The antibody Fv described here covered a largely nonpolar patch on a PEP-utilizing enzyme from Actinomycetes, formed by short helical segments and the loops beside them.

Target sequence: MSTPHPEAAPGEVLLTGIAAGPGTAVGPARIVGGPDDFARFRPGDVLVCRTTSPAWTPLLATACAVVTETGGLSAHAAIVARELGIPAVVAAPKAMITLTDGLLVRVDGTRGHVAVPNAGRI

Starting Fv: VH: EVQLVESGGGLVQPGGSLRLSCAASGFTLELWAMNWVRQAPGKGLEWVGQILVGPLGVTTHYAESVKGRFTISRDDSKNSLYLQMNSLKTEDTAVYYCARYNRHKNMVDYWGQGTTVTVSS VL: DIVMTQTPLSLSVTPGQPASISCKSSQSLVNKNGINLLNWVLQKPGQSPQRLIYEASKRASGVPDRFSGSGSGTDFTLKISRVEAEDVGVYYCMQIYKGVTFGQGTKLEIK

The two are predicted to dock like this:
């Protein structure tokens, strides 16, 4: 390690919200503003959106994790995420502008954090 | 408790049709990838096909040996999966299982008890 | 199609002794995320298949720790450290990388 980067450090928390679906997952953030963005979503992406409704079920079914800006433990995203056993962080303010589309993130649904992935060693 | 129960098997002549059902309980069927797998008498397991939801809607995939003859569908209001089998052949004789695929663990995690289809003249 | 080859096809083991089953695929089963898309399942006599190992090496819930999976790419191994009477049955490897293909199965018996 010769020179520190200006980027966020491994493990750094980027967002905090409500812990709505336990577990952790790592995947690229996919910012989805509405149906026009659905075709950009790939299986295994982290779904990042304002809120979800039943029309969003295909994305939730294929996501490795979900992050929403609004909602609570009874929100559609939280309920579906818990059934599928994927991590969910809801009510994370400004998630859609804080995360860069395609940015690799770790979603910790147990703690309610979205963070830079760990370095992969001690 | 997750359970899968197949039904609809029976004796049918070659060229005939049969519809198998798989009743799911303990989970919301539409959220999961679901498979049909068969086992001919004294033989190993053979995948038949899959139905799943993706970003662009519901899709199905089939083994080449059944493509064009078998159709997988589901009824989300009944939480049930179906296999429509047409133009049946003697080599379709098997026990048919439905099985749930967990796309997030990359694991087929639950299997039904199977239903027996016998195709003979 | 991806061909899955299991060896041996039959295995007779004294209780308490180890067992090892090999599974080879005709193509690599590693996805873009470095994950091996291989399951092991067990079919006990008169029963339907049941989950055992996923992602080549991870035990499914409720599977005893005497079962372990290893390998990557095209070569995979299932090991049972100490075979017990309830372990009898047919073991299948199953690839889920492109479509689904099973190995021919390995029948495990107690002698």
């Amino acid at each position: 390690m010769s020179t520190p980067h200006p980027e966020a450090a491994p493990g750094e928390v980027l967002l905090t919200g409500i812990a709505a679906g336990p577990g952790t997952a790592v995947g690229p953030a996919r910012i989805v503003g509405g149906p026009d963005d659905f075709a950009r979503f790939r299986p295994g992406d982290v779904l990042v959106c304002r809120t979800t409704s039943p029309a969003w079920t295909p994305l939730l079914a294929t996501a490795c994790a979900v992050v929403t800006e609004t909602g609570g433990l009874s929100a559609h995203a939280a309920i579906v995420a818990r059934e599928l056993g994927i991590p969910a962080v809801v009510a994370a303010p400004k998630a859609m502008i804080t995360l860069t589309d395609g940015l690799l993130v770790r979603v910790d649904g147990t703690r309610g954090h979205v963070a830079v992935p760990n370095a992969g060693r001690i | 408790e997750v359970q899968l129960v197949e039904s609809g098997g029976g004796l049918v002549q070659p060229g005939g049709s049969l519809r198998l059902s798989c009743a799911a309980s303990g989970f919301t069927l539409e959220l999961w990838a679901m498979n049909w797998v068969r086992q001919a008498p004294g033989k190993g397991l053979e995948w038949v096909g899959q139905i799943l939801v993706g970003p662009l809607g519901v899709t199905t995939h089939y083994a080449e040996s059944v493509k064009g003859r078998f159709t997988i569908s589901r009824d989300d209001s009944k939480n049930s999966l179906y296999l429509q089998m047409n133009s049946l052949k003697t080599e379709d004789t098997a026990v048919y299982y439905c099985a749930r695929y967990n796309r997030h663990k990359n694991m087929v995690d639950y299997w039904g008890q199977g239903t027996t289809v016998t195709v003979s003249s | 199609d991806i061909v899955m080859t299991q060896t041996p096809l039959s295995l007779s083991v004294t209780p308490g002794q180890p067992a090892s089953i090999s599974c080879k695929s005709s193509q690599s089963l590693v996805n873009k995320n470095g994950i091996n898309l291989l399951n092991w399942v067990l079919q006990k006599p008169g029963q339907s298949p049941q989950r055992l190992i996923y992602e080549a090496s991870k035990r499914a819930s409720g599977v005893p720790d005497r079962f372990s999976g290893s390998g990557s790419g095209t070569d995979f191994t299932l090991k049972i450290s100490r075979v017990e009477a309830e372990d009898v049955g047919v073991y299948y490897c199953m690839q889920i990388y492109k479509g689904v293909t099973f190995g021919q199965g390995t029948k495990l018996e107690i002698k």

All structures and changes in binding were computed from predicted interfaces, and none was measured. Numbering runs sequentially along each chain, with binder residues marked VH or VL.

In the starting model, VH T28, L31 and W32 of CDR-H1 met the target helix bearing V80, E83 and L84. In CDR-H2, VH V53, P55 and L56 rested on target P58, F41 and A39, respectively, while VH H104 of CDR-H3 reached target A61, A63 and I86. This design served as the first lead.

## Variant 1: VH V53A

The swap shortened a valine that lay against target P58. It was disfavored by the calculation. No reliable model of the complex emerged, but alanine was probably too small to maintain the nonpolar contact.

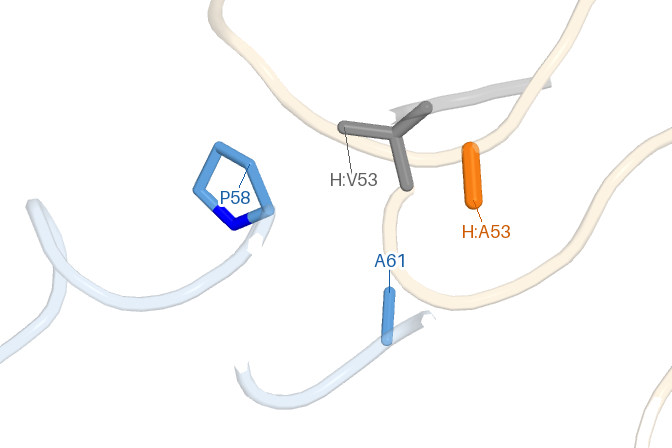
VH V53A beside target P58 and A61, with the old side chain gray, the new one orange and target residues blue. Only one of the repeated predictions is pictured each time, with dashes for its possible hydrogen bonds; the discussion ignores those that don't recur across predictions.

## Variant 2: VH R103Y

Tyrosine replaced a CDR-H3 arginine that grazed target A61 and T62. The change was predicted to destabilize the complex. The binding geometry was uncertain, though a rigid ring may have suited this spot less well than a flexible, charged chain.

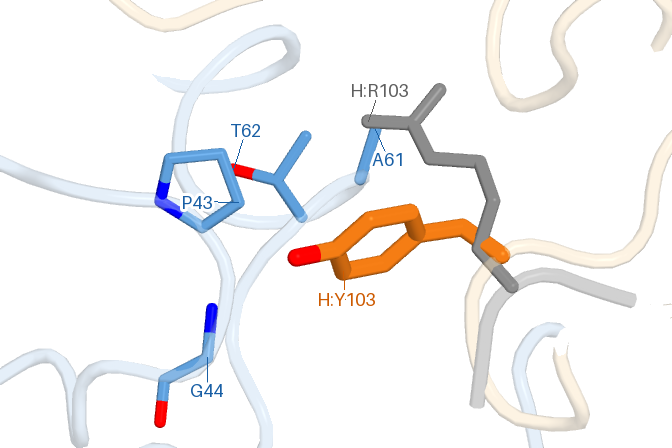
VH R103Y near target P43, G44, A61 and T62.

## Variant 3: VH G54P

Proline took the place of a CDR-H2 glycine in marginal contact with target P58 and T62. It was predicted to be very harmful, and the Fv could not be placed with confidence. Proline restricts backbone angles and lacks an amide hydrogen, so it may have distorted the loop.

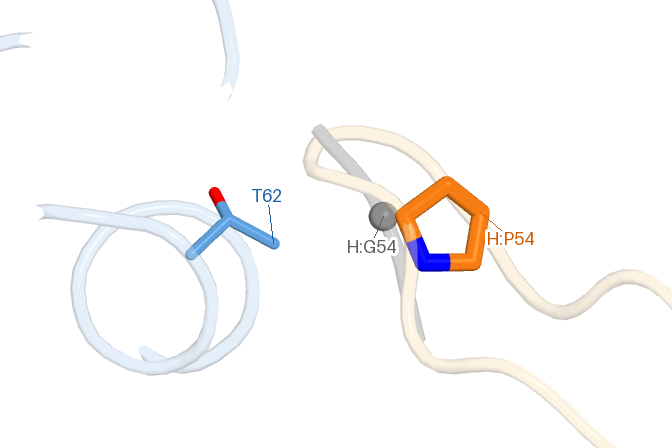
VH G54P next to target T62.

## Variant 4: VH W32F/G54T

The same glycine became threonine, while the tryptophan resting on target L84 became phenylalanine. The calculation strongly disfavored the pair and gave no dependable structure. A smaller ring might have covered the target leucine poorly, but the effects of the two swaps could not be separated.

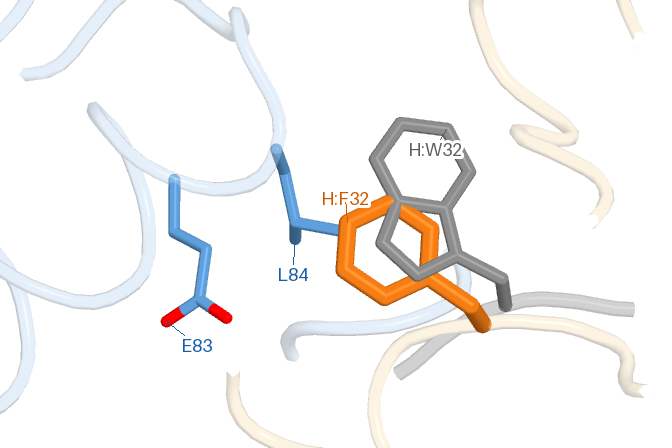
The VH W32F swap with target E83 and L84.

## Variant 5: VH E30S

Serine replaced a CDR-H1 glutamate that brushed target T57. This was predicted to stabilize the complex, and the variant became the current lead.

The serine made no lasting contact of its own. Elsewhere, VH L31 reached target T57, and VH R103 settled against target T62 and hydrogen-bonded to its backbone, although VH V53 lost target P58. The benefit thus seemed indirect, perhaps because removing a charged side chain at the rim let the loops sit differently.

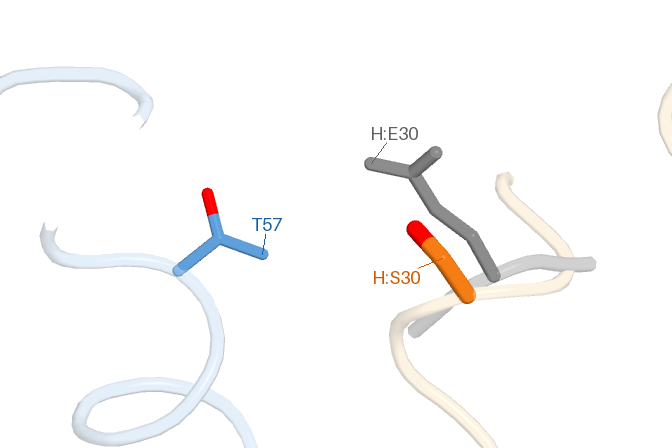
VH E30S beside target T57.

## Variant 6: VL G99L

In CDR-L3, leucine replaced a glycine that had no regular contact with the target. The swap was predicted to be harmless, but brought no gain and was not kept. Even the larger side chain did not engage the target.

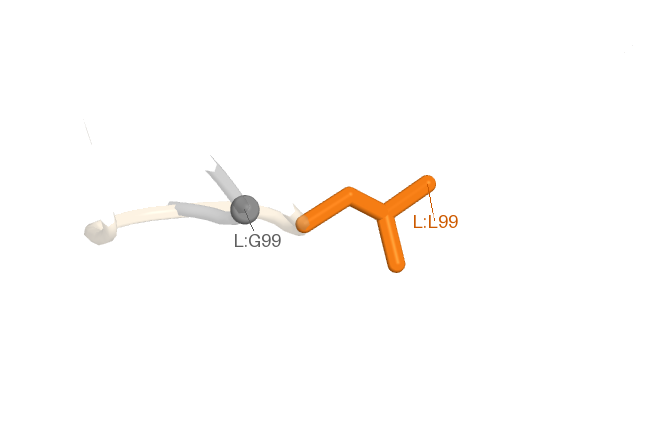
VL G99L, with no target residue near enough to show.

## Variant 7: VH R103F

The arginine, now lying against target T62 and hydrogen-bonded to its backbone, was exchanged for phenylalanine. The calculation disfavored the variant.

The ring touched target P43, G44 and T62 but could not form the hydrogen bond. VH V53 regained target P58 and VH H104 bonded to the backbone of target A63, while VH P55 lost target P43. The new contacts apparently did not repay what was given up.

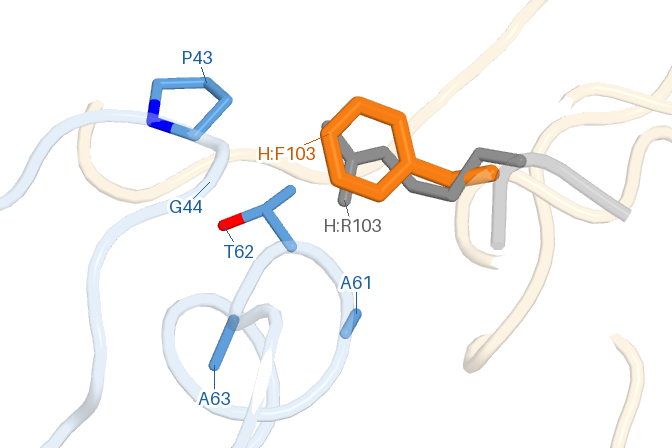
VH R103F among target P43, G44, A61, T62 and A63.

## Variant 8: VH R103Y

Tyrosine was tried again, this time in the current lead, where the arginine engaged target T62. It was predicted to be harmful here too. The ring met target P43 and T62, and VH H104 gained target L84, but the backbone hydrogen bond disappeared. Together, the aromatic variants suggested a preference for arginine's flexibility or polarity.

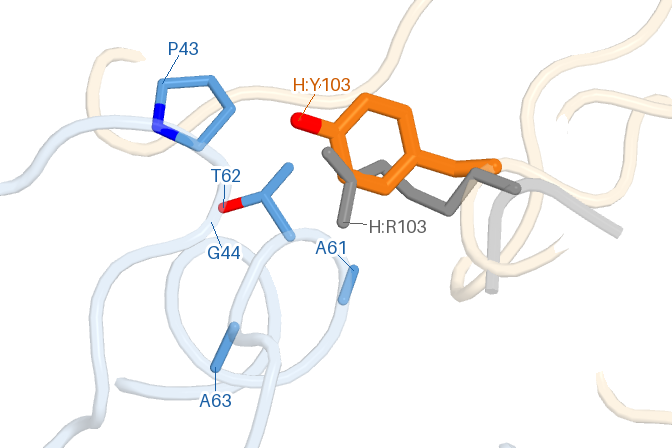
VH R103Y among target P43, G44, A61, T62 and A63.

## Variant 9: VL V100I

This swap enlarged a CDR-L3 valine that lay outside the interface. It was neutral in the calculation and was set aside. Isoleucine found no consistent partner on the target either, which likely explained the result.

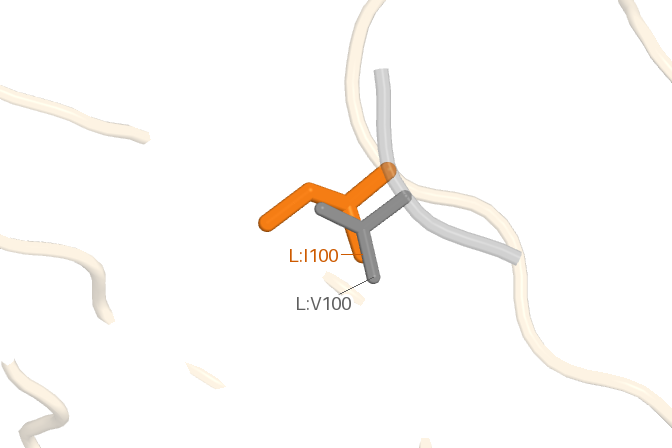
VL V100I, with no target residue within drawing range.

## Variant 10: VH V53I

Isoleucine replaced the valine, which in the current lead rested on target A61. Predicted stability was about the same, so valine stayed. Isoleucine touched both target P58 and A61, suggesting that the site had room for an extra carbon without needing it.

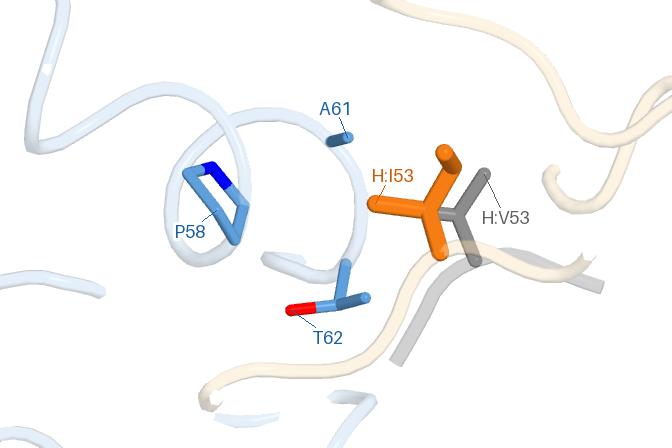
VH V53I facing target P58, A61 and T62.

## Variant 11: VH F27Y/W32L

Two CDR-H1 aromatics changed together: a phenylalanine that skimmed target E83, and the tryptophan on target L84. The pair was predicted to destabilize the complex greatly, and no trustworthy arrangement was found. Loss of the tryptophan was again a plausible cause, again confounded by a second swap.

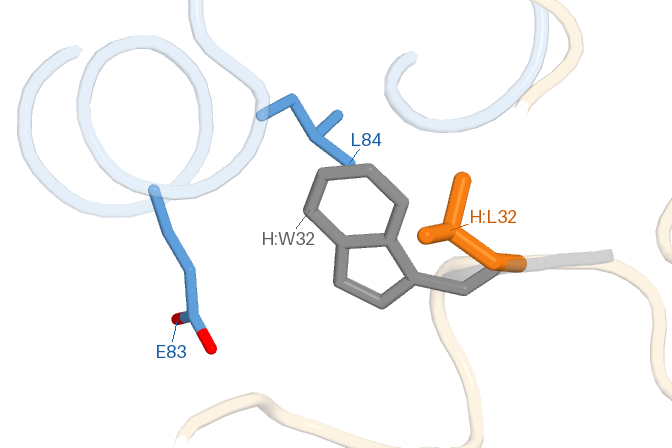
The VH W32L swap with target E83 and L84.

## Variant 12: VH W32M

Here the tryptophan on target L84 was changed alone, to methionine. The calculation strongly disfavored it. Although the new contacts could not be assigned, this variant isolated the position, and a merely hydrophobic side chain appeared insufficient. The indole probably mattered for its broad face and its ability to donate a hydrogen bond to target E83, a combination that phenylalanine and leucine also lack.

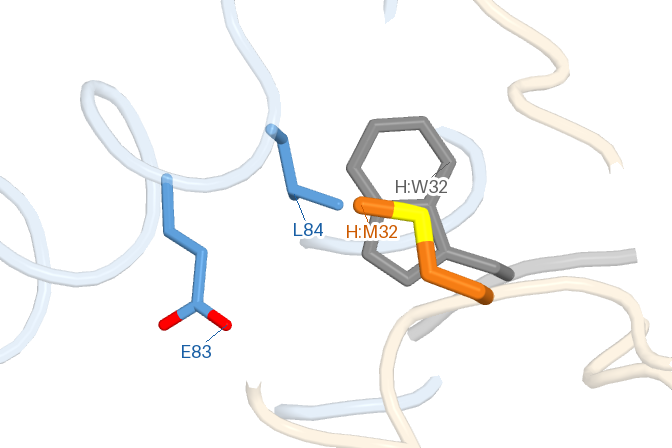
VH W32M beside target E83 and L84.

## Variant 13: VH G54E

Glutamate replaced the glycine at the edge of target P58 and T62. The swap was predicted to be helpful and joined VH E30S in the current lead.

The glutamate only brushed target P43, P58 and T62. VH V53 recovered target P58, whereas VH R103 lost its hydrogen bond to target T62, so that bond was evidently dispensable here. These contacts did not clearly explain the gain, but the position could plainly accept a side chain.

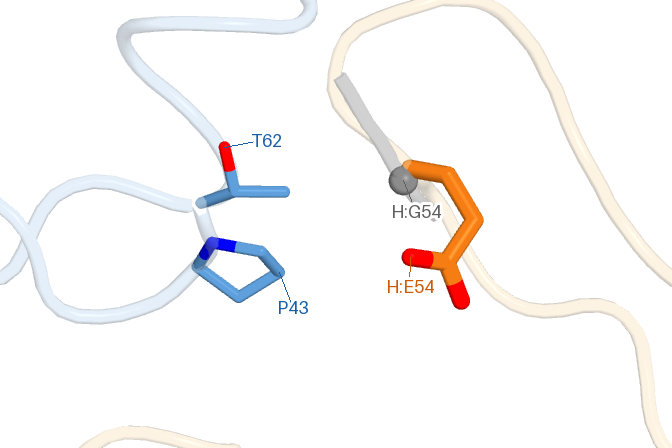
VH G54E near target P43 and T62.

## Variant 14: VH L31D

Aspartate replaced a leucine nestled among target T57, V80, E83 and L84. This was predicted to be severely harmful, and the complex could not be modelled reliably. The swap probably removed hydrophobic packing while forcing a negative charge next to that of target E83.

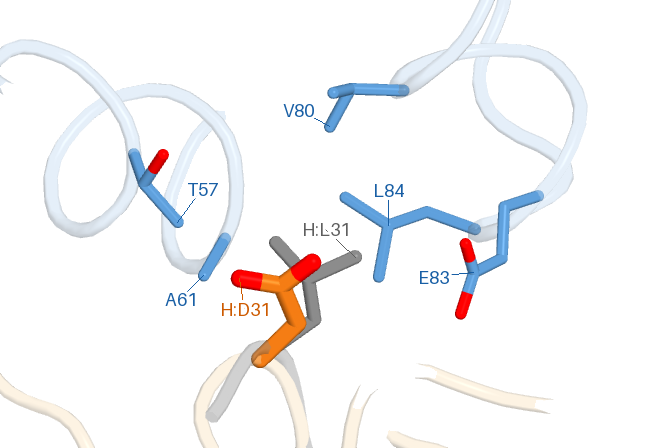
VH L31D laid onto the earlier design's pose, with target T57, A61, V80, E83 and L84.

## Variant 15: VL K98S

A CDR-L3 lysine with no persistent target contact became serine. The calculation neither favored nor disfavored the swap, and it was not retained. Serine also stayed clear of the target, consistent with a minor role for this loop.

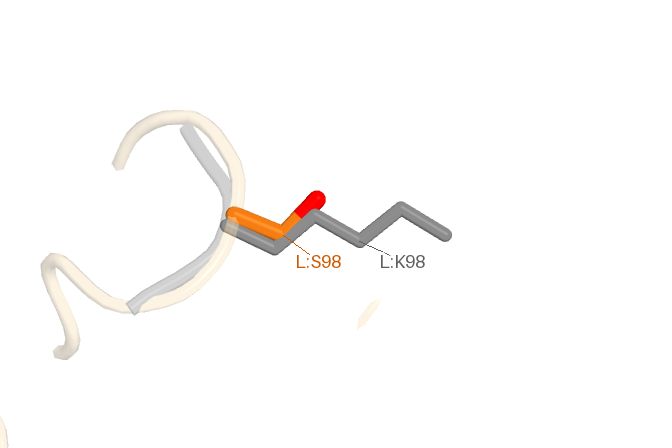
VL K98S, with no target residue close enough to appear.

## Variant 16: VH A33G/E54I

An alanine that did not engage the target became glycine, and the glutamate skirting target P43, P58 and T62 became isoleucine. The pair was favored by the calculation, and both swaps entered the current lead.

The glycine remained out of contact, and the isoleucine touched target P58 and T62 only lightly. However, VH P55 gained target R42, and VH R103 restored its hydrogen bond to the backbone of target T62. A small adjustment of the loops may have been responsible, but neither swap could be credited alone.

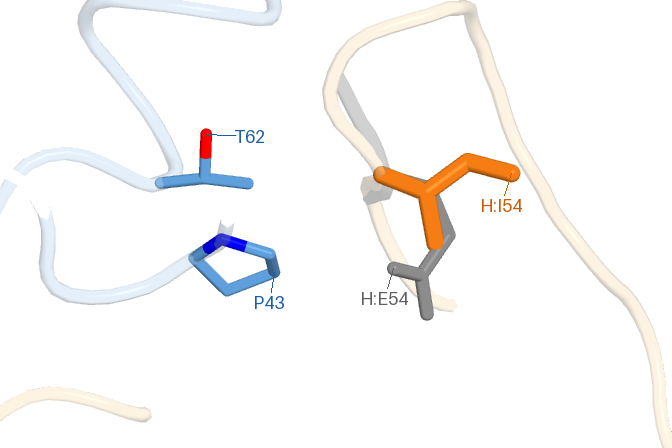
The VH E54I swap with target P43 and T62.

## Variant 17: VH P55A

Alanine replaced the proline lying along target F41, R42 and P43. The swap was predicted to destabilize the complex markedly. Alanine made only glancing contacts with target F38, F41, P58 and L59, and VH W32 lost its hydrogen bond to target E83. Proline likely supplied both a packing surface and a loop shape that helped position the rest of the interface.

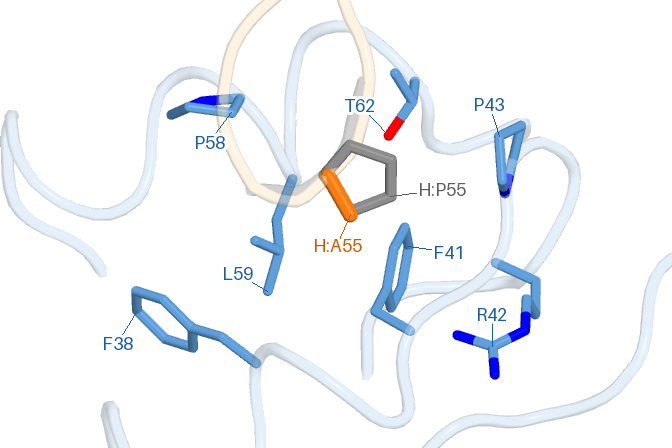
VH P55A among target F38, F41, R42, P43, P58, L59 and T62.

The best design overall was variant 16, which carried VH E30S/A33G/G54I relative to the start. The calculation favored it strongly over the starting Fv, and its interface was predicted with confidence.

Final Fv: VH: EVQLVESGGGLVQPGGSLRLSCAASGFTLSLWGMNWVRQAPGKGLEWVGQILVIPLGVTTHYAESVKGRFTISRDDSKNSLYLQMNSLKTEDTAVYYCARYNRHKNMVDYWGQGTTVTVSS VL: DIVMTQTPLSLSVTPGQPASISCKSSQSLVNKNGINLLNWVLQKPGQSPQRLIYEASKRASGVPDRFSGSGSGTDFTLKISRVEAEDVGVYYCMQIYKGVTFGQGTKLEIK

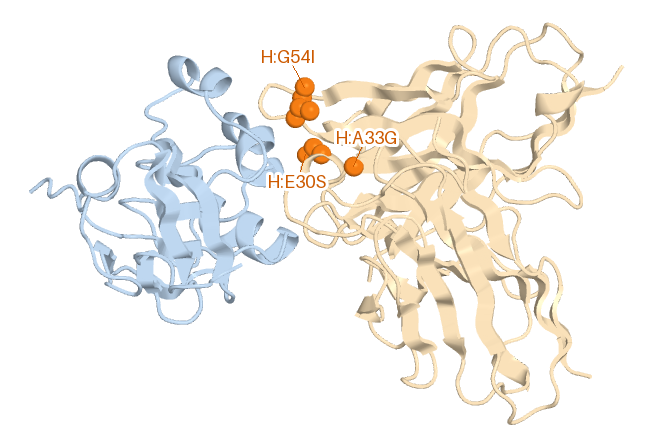
The final complex, with the target pale blue, the binder pale orange and the side chains that differ from the start as orange spheres.

For this target, the predictions favored an interface carried by VH. The target helix bearing V80, E83 and L84 was best met by a nonpolar leucine at VH 31 and a tryptophan at VH 32, with VH T28 and W32 hydrogen-bonding to target E83. CDR-H2 fared best with a branched aliphatic residue at VH 53, facing target P58, A61 and T62, and proline at VH 55. Arginine was preferred at VH 103, beside target T62. VH L56 covered target F38 and A39, and VH H104 met target I86, though these two, like VH T28, were never varied.

The predicted gains came from positions with little direct contact: serine at VH 30, and either glutamate at VH 54 or, better, isoleucine there together with glycine at VH 33. The CDR-L3 swaps made little difference. The predictions argued against an acidic residue at VH 31, smaller substitutes for VH W32, alanine at VH 53 or 55, proline at VH 54, and phenylalanine or tyrosine at VH 103.